# Side-chain swaps in a minibinder against a DUF3791 domain-containing protein

The starting design is an 85-residue minibinder that rests its third and fourth helices, and the loop between them, against a mostly helical face of its target, a DUF3791 domain-containing protein from Bacteroidales.

Target sequence: MLPYLVELTREERILGFVATSIETLSRRLNRPYIEVYAAMKESGALQYMVDCYEPLHTQSREYVDDSILEFIHNRNISI

Starting design: MSFKEIAEKYSRKLRKAYREDPSQIDSIRAQLRAEFSENIGDGAADIFADIFFDLFLGNGDSYDEEEVIEAAEDFIEWAIEVLNQ

Predicted starting complex, target first:
């Protein structure tokens, strides 16, 4: 693909941020991708990440993953 | 074609390929990426293709294919909702 500089929209950046977070949580937890995704969806963590994208995406990976897990666990979803 | 229709189409193609001819999977990925790119641009198309295939690749040995395909369809539907905000 010829790389001309195409700026991603905010929504596209959010999707990439979510996809990356599912991957890193899956590796950190040693759990299948679909289990992490399901927990994030059921808890509302997906919407939380959309709503809070700006302050979250600039933080460390560890901080982000900790925040997502805390959000999920506060809603009594085991993962 | 809507993103939902694209996602449903390629989920069916992938499901069939997994059962009948796994050598087709790379071609299906390229086709899916091209379909998304026509509708949303290369950045989002790459993200959607990666999401779709990470669900298949990241769970392949551990989960029933039908469950993985259903999760991929669900994730893509959610992602389309985000893009339409």

Residues belong to the binder unless marked as the target's. At one end of the interface, Ile47, Trp78 and their nonpolar neighbors surround target Leu15. At the other, Leu55, Asn59 and Tyr63 cover the target's stretch from Pro32 to Glu35. Asp74 hydrogen-bonds to target Tyr37 and forms a salt bridge with target Lys41.

Every structure and every change in binding here is computed, not measured. Each candidate is built from the incumbent, the best design so far, and compared with it.

1. Asp54Glu/Asn59Lys/Ala79Val alters both contact helices. Asp54 lies against target Tyr33, close to the like charge of target Glu23; Asn59 hydrogen-bonds to the backbone of target Ile34; Ala79 meets target Leu15. On a budget that covers only predicted gains in binding, does this candidate qualify? It doesn't; predicted binding goes down, and the starting design stays. Glu54 and Val79 keep their packing partners, but Lys59 finds none, and Phe48, Phe75 and Trp78 lose contacts. The missing hydrogen bond is a plausible cause, though the swaps cannot be separated.

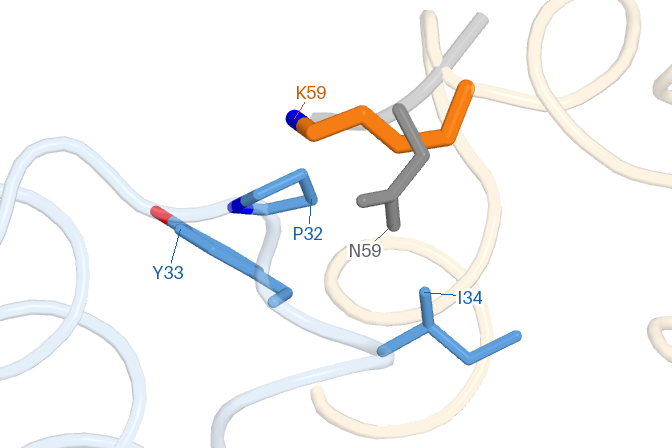
Asn59Lys is shown beside target Pro32, Tyr33 and Ile34, with the old side chain in gray, the new one in orange and the target's residues in blue. The close-ups each come from a single predicted structure, whose polar contacts are dashed; a bond that most other predictions lack is treated as absent in the text.

2. Ile40Val shortens a loop residue that only grazes target Glu12. Is that good or bad for binding? Good, by prediction, and the candidate becomes the incumbent. Val40 has no lasting contact with the target. Elsewhere, Asn59 gains target Pro32 and Val82 loses target Glu11. These contacts do not clearly explain the gain.

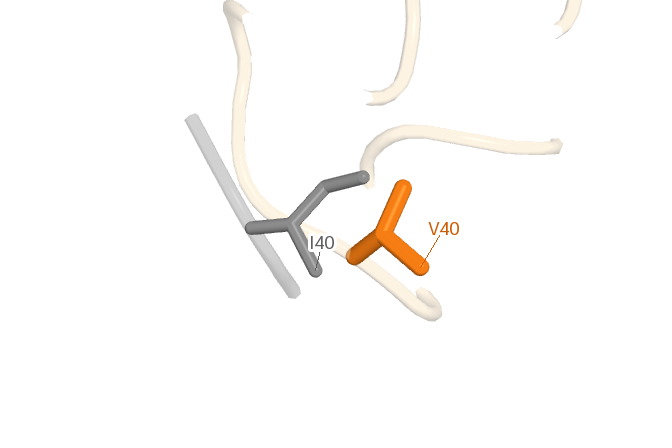
Ile40Val is shown with no target residue near enough to draw.

3. Phe48Asp/Glu67Asp/Ala71Ile changes Phe48 in helix 3, which skims target Leu15, and Glu67 and Ala71 in helix 4, which meet target Ile34, the former only faintly. Does it raise binding? It doesn't; it lowers predicted binding sharply, and the incumbent stands. The binder can no longer be placed reliably on the target, so there are no new contacts to read. A charge replacing an aromatic ring near a nonpolar patch could be costly, as could extra bulk at position 71.

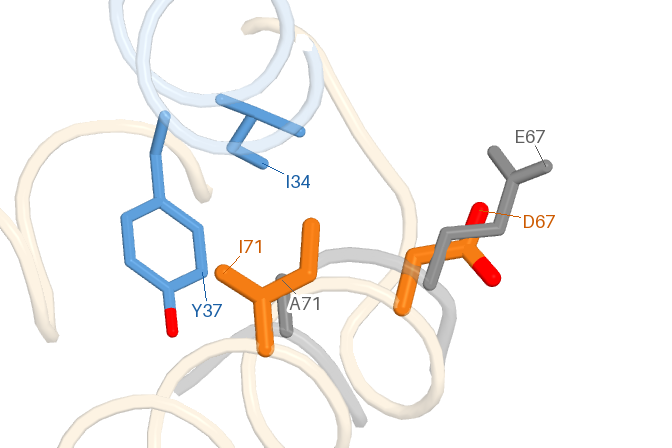
Ala71Ile and Glu67Asp are shown with target Ile34 and Tyr37.

4. Ile47Leu moves the branch point of a helix 3 side chain that lies across target Glu12, Leu15 and Gly16. If this candidate were made, would it lose grip on the target? Yes, its grip is expected to loosen, and it is set aside. Leu47 retains only target Glu12, and the backbone hydrogen bond between Ala44 and that glutamate disappears, although Ile51 and Val82 gain contacts. Since the two side chains are equal in size and similarly nonpolar, shape probably decides the fit.

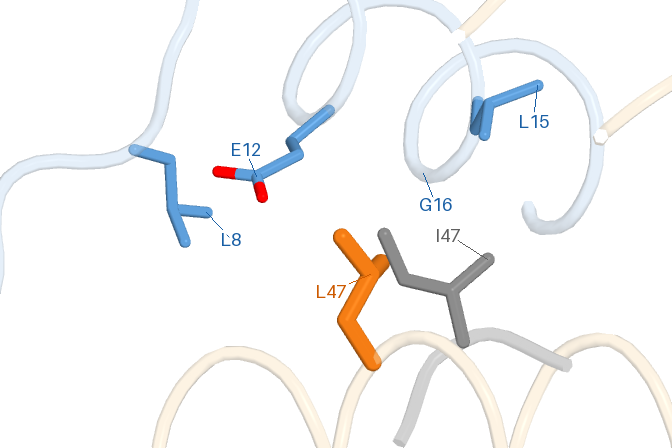
Ile47Leu is shown with target Leu8, Glu12, Leu15 and Gly16.

5. In Leu57Glu/Val68Ile/Ala71Thr, the outgoing Leu57 of helix 3 has no regular target partner, while in helix 4 Val68 brushes target Ile34 and Ala71 rests on it. In which direction, if any, does binding move? Upward: modelled binding improves, and all three swaps are carried forward. Thr71 reaches target Tyr37 as well as Ile34, Ile68 stays marginal, and Glu57 stays off the interface. Threonine may fill a small gap, but no candidate tests it alone.

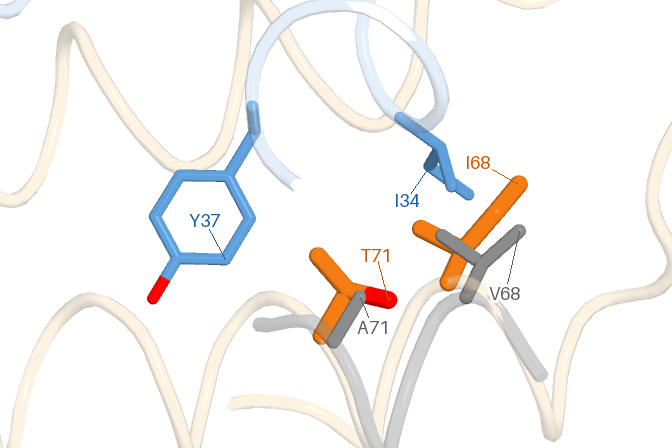
Ala71Thr and Val68Ile are shown with target Ile34 and Tyr37.

6. Ile51Val trims a helix 3 residue in light contact with target Ala19. If only improvements earn a place in the budget, does it qualify? It qualifies; predicted binding goes up, making this the incumbent. Val51 lightly touches target Ala19 and Tyr33, while Phe75 loses target Val18 and Ile22. The smaller branched side chain may let the helix settle more comfortably, but the contacts give no clear reason.

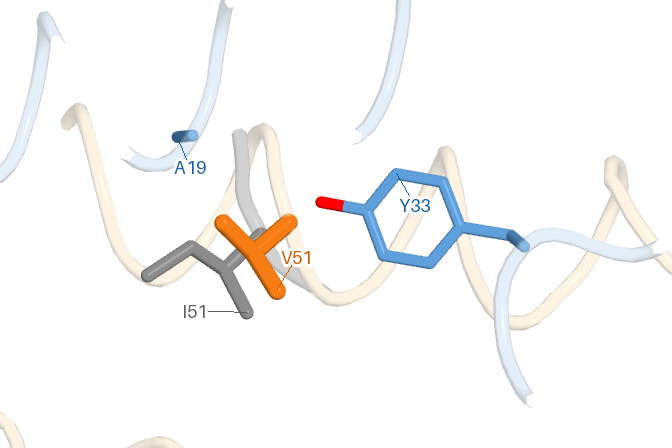
Ile51Val is shown with target Ala19 and Tyr33.

7. Ala79Gly removes a helix 4 methyl group that sits against target Leu15. Good or bad for binding? Neither: the prediction is about the same, and the incumbent keeps Ala79. Gly79 hardly reaches that leucine, but Phe48 closes onto it and Val51 settles against target Tyr33. These gains may offset the lost methyl group.

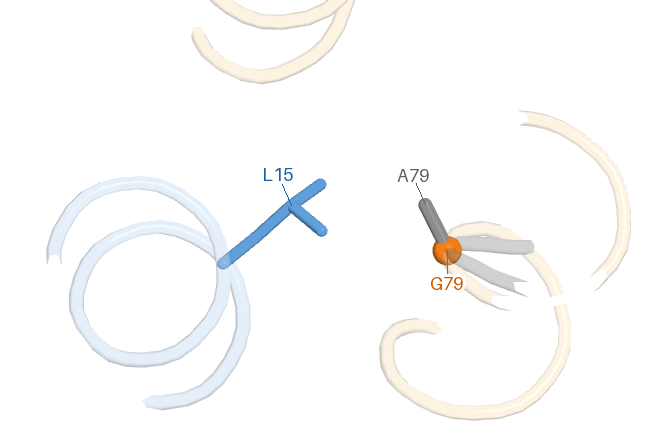
Ala79Gly is shown with target Leu15.

8. Gly43Ile/Ile68Leu changes two peripheral residues: Gly43 in helix 3 grazes target Leu8 and Glu12, and Ile68 in helix 4 grazes target Ile34. Does the pair raise binding? It doesn't; computed binding falls steeply, and neither swap is kept. Leu68 remains peripheral, while Ile43 presses on target Leu8 and Glu12. Ala44 and Ile47 lose their hold on that glutamate, and the backbone hydrogen bond between Gly58 and target Tyr33 goes too. Bulk at position 43 may wedge helix 3 out of place.

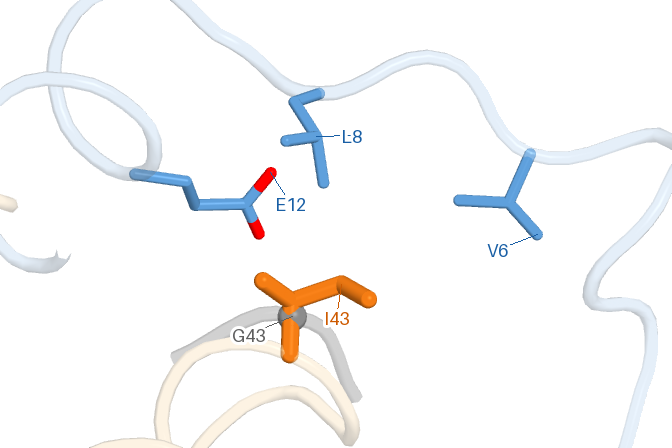
Gly43Ile is shown with target Val6, Leu8 and Glu12.

9. Asp54Ile replaces the helix 3 acid that touches target Tyr33 and sits near the negatively charged target Glu23. Would this candidate lose grip? Yes, its predicted grip loosens greatly, so Asp54 stays. Ile54 still meets the tyrosine and the like-charge pairing is gone, but so are the backbone hydrogen bonds at Ala44 and Gly58 and the contact of Asn59 with target Pro32. A branched nonpolar side chain here seems to disturb the seating of the helix, outweighing any relief from repulsion.

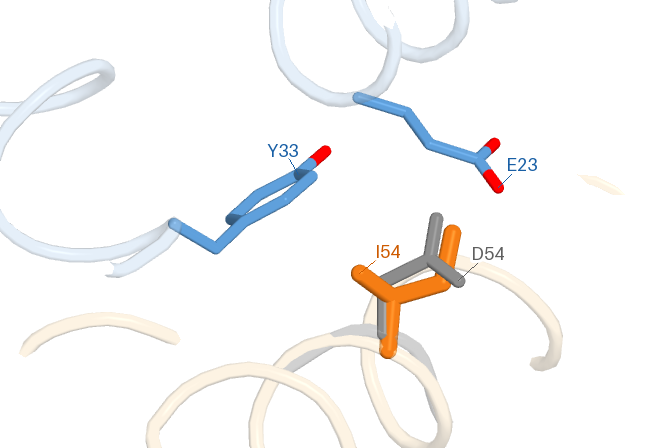
Asp54Ile is shown with target Glu23 and Tyr33.

10. Gly41Ala/Val51Ala/Ala79Leu touches three sites. Gly41, in a loop, just reaches target Glu12; Val51 skims target Ala19 and Tyr33; Ala79 rests on target Leu15. Which way does binding move, if at all? Downward: predicted binding deteriorates severely, and the incumbent remains. No dependable bound arrangement emerges, so contacts cannot supply the cause. Crowding at position 79 would fit both the earlier setback involving valine and the tolerance of glycine, but either alanine swap could contribute.

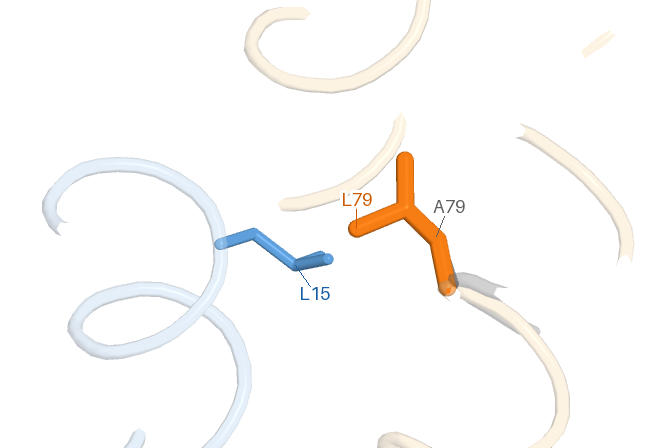
Ala79Leu is shown with target Leu15.

11. Leu55Met/Asp64Ser changes Leu55 in helix 3, which lies against target Tyr33 and Ile34, and Asp64, a loop residue without a steady partner. With funds only for better binders, does it qualify? It doesn't; predicted binding is essentially flat, and the incumbent is unchanged. Met55 extends to target Tyr37, Val51 firms up against target Tyr33, and Ser64 stays unengaged. However, Gly58 and Asn59 lose their hydrogen bonds to the backbone of target Tyr33, so added packing and lost bonding may cancel.

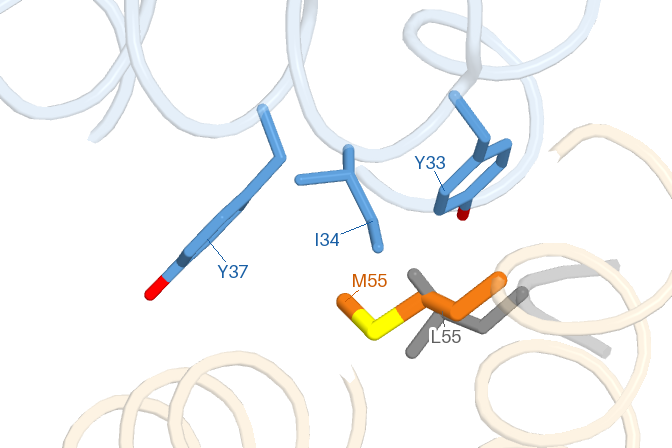
Leu55Met is shown with target Tyr33, Ile34 and Tyr37.

12. Tyr63His/Asp74Trp replaces the loop tyrosine that covers target Pro32, Ile34 and Glu35, hydrogen-bonding to the last, and the helix 4 aspartate that bonds to target Tyr37 and Lys41. Is this good or bad for binding? Very bad, by prediction, and the candidate is dropped. His63 keeps its hydrogen bond but misses target Pro32. Trp74 lies against target Tyr37, Lys41 and Leu46 without the hydrogen bond or salt bridge, and the bonds to the backbone of target Tyr33 also vanish. More nonpolar surface apparently cannot replace these polar links, though the blame may be shared.

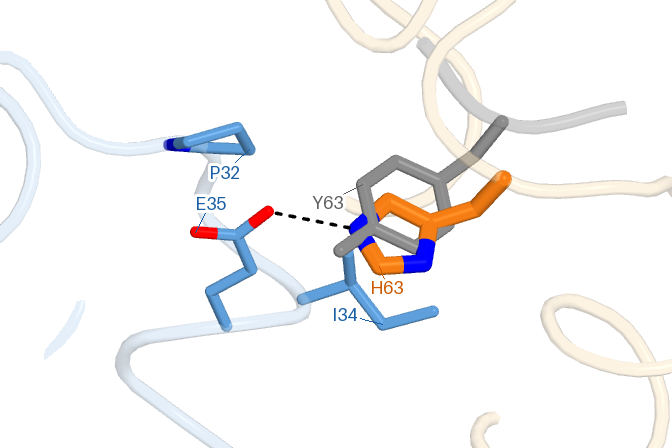
Tyr63His is shown with target Pro32, Ile34 and Glu35.

13. Ala44Tyr/Ile47Val redistributes bulk along helix 3, where Ala44 has a backbone hydrogen bond with target Glu12 and Ile47 spans target Glu12, Leu15 and Gly16. Does it raise binding? It doesn't; it lowers modelled binding, and the incumbent holds. Tyr44 leans on target Glu12 and Leu15 but lacks the hydrogen bond, and Val47 falls short of the glutamate. Trp78 loses target Leu15 as Phe48 and Phe75 gain it. The rearranged cluster probably fits less well.

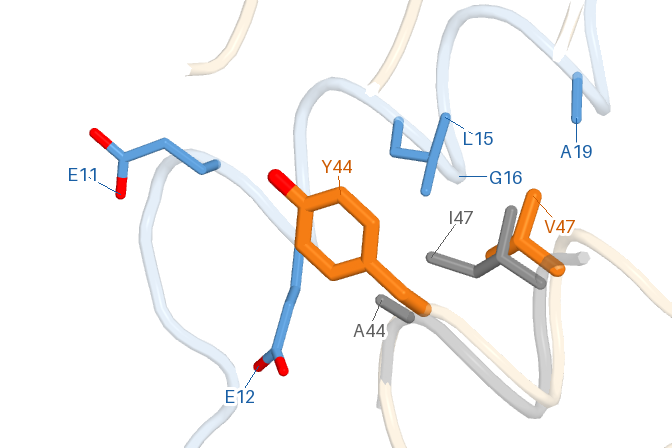
Ala44Tyr and Ile47Val are shown with target Glu11, Glu12, Leu15, Gly16 and Ala19.

14. Phe48Arg/Leu55Ile also lies in helix 3, with Phe48 at the fringe of target Leu15 and Leu55 against target Tyr33 and Ile34. If made, would it lose grip? Yes, its grip is expected to loosen a great deal, and it is discarded. Arg48 finds no stable partner, and Ile55 keeps only target Tyr33. Ile47, Gly58 and Asn59 lose contacts, although Phe75 regains some. Both charged replacements of Phe48 occur in large predicted losses, suggesting that the ring supports the binder's own packing, but neither is tested alone.

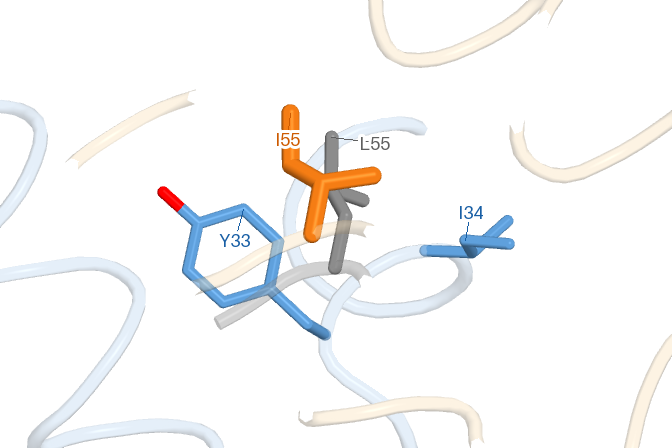
Leu55Ile is shown with target Tyr33 and Ile34.

15. Asn59Gln/Leu83Val lengthens Asn59, which touches target Pro32 and hydrogen-bonds to the backbone of target Tyr33 and Ile34, and shortens Leu83, which meets target Glu11 and Leu15 from helix 4. What is the direction of any change in binding? Steeply downward in the prediction, so the incumbent stays. Gln59 touches target Ile34 without hydrogen bonding, Gly58 loses its backbone bond, and Val83 scarcely reaches its partners. Glutamine may be too long for its site and valine too short.

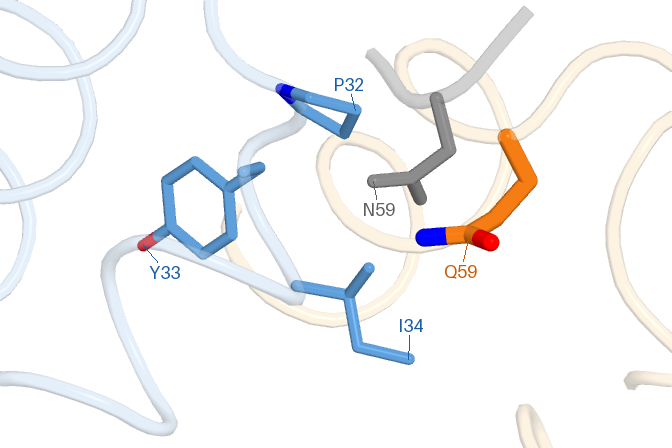
Asn59Gln is shown with target Pro32, Tyr33 and Ile34.

16. Gly58Leu/Asn59Ser reworks the end of helix 3. Gly58 bonds backbone to backbone with target Tyr33, while Asn59 touches target Pro32 and bonds to the backbone of target Tyr33 and Ile34. Does it qualify for a budget reserved for improvements? It does; predicted binding goes up, and it becomes the incumbent. Leu58 keeps the backbone bond and lies against target Arg27 and Tyr33. Ser59 gives up the proline but preserves the hydrogen bonds, while Val51 and Asp54 settle against target Tyr33 and Glu23, respectively. New packing with the bonds intact probably explains the gain, which belongs to the pair.

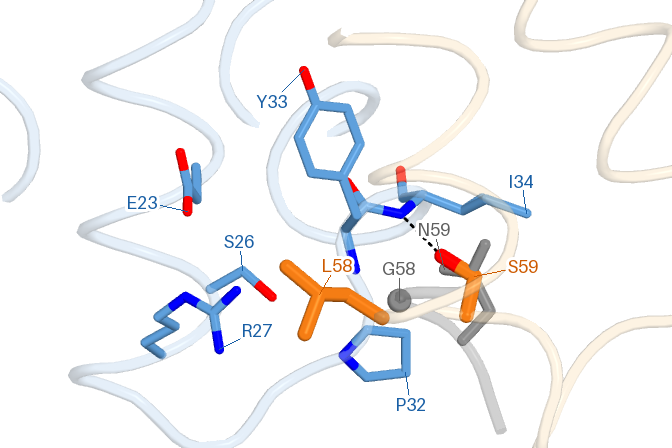
Gly58Leu and Asn59Ser are shown with target Glu23, Ser26, Arg27, Pro32, Tyr33 and Ile34.

17. Gln24Leu/Glu81Lys changes residues in helices 2 and 4 that have no persistent contact with the target. Good or bad for binding? Neither; predicted binding is about level, and the incumbent is retained. Leu24 and Lys81 also stay out of contact, which probably explains why even a charge reversal matters little.

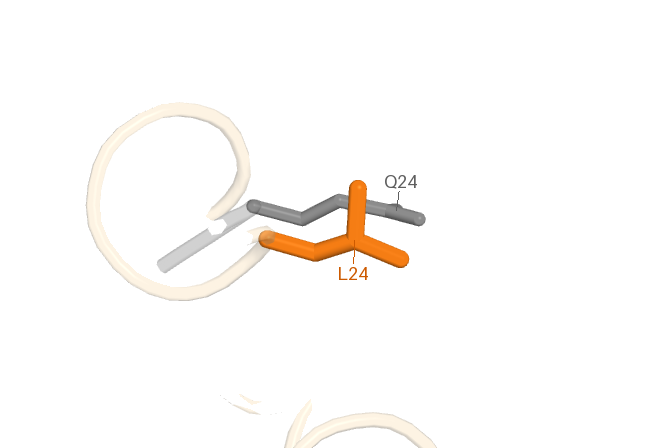
Gln24Leu is shown with no target residue close enough to appear.

The best design overall is candidate 16, which carries Ile40Val/Ile51Val/Leu57Glu/Gly58Leu/Asn59Ser/Val68Ile/Ala71Thr. Its predicted binding is far better than that of the starting design, and its interface is modelled with confidence.

Final design: MSFKEIAEKYSRKLRKAYREDPSQIDSIRAQLRAEFSENVGDGAADIFADVFFDLFELSGDSYDEEEIIETAEDFIEWAIEVLNQ

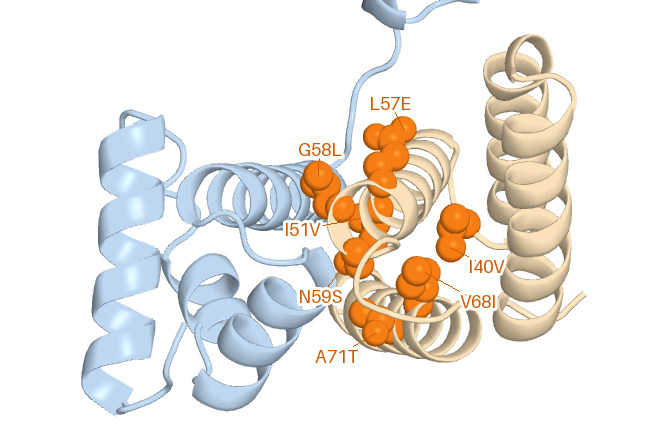
The whole final complex is shown with the target in pale blue, the binder in pale orange and the side chains that differ from the start as orange spheres.

Around target Leu15, the predictions favor a closely fitted nonpolar cluster: isoleucine at position 47, together with Trp78, Val82, Leu83 and a small residue at 79. They also favor keeping positions 43 and 44 small, which appears to preserve the backbone hydrogen bond with target Glu12.

Around target Tyr33 and Ile34, they favor hydrogen bonds to the target's backbone, flanked by nonpolar packing. That means a short polar side chain at 59, serine or asparagine, with valine at 51 and leucine at 55 and 58. The best design also keeps Tyr63 against target Pro32 and Glu35, places Thr71 against target Ile34 and Tyr37, and retains the polar links from Asp74 to target Tyr37 and Lys41. Valine is favored at 40 for reasons the contacts leave open.

The clearest swaps to avoid, because each is tested alone, are Ile47Leu and Asp54Ile. With less certainty, since the evidence comes from combined swaps, the predictions also disfavor charge at 48, long side chains at 59, and added bulk at 43, 44, 74 or 79. They tend to reward new packing only when the existing hydrogen bonds survive.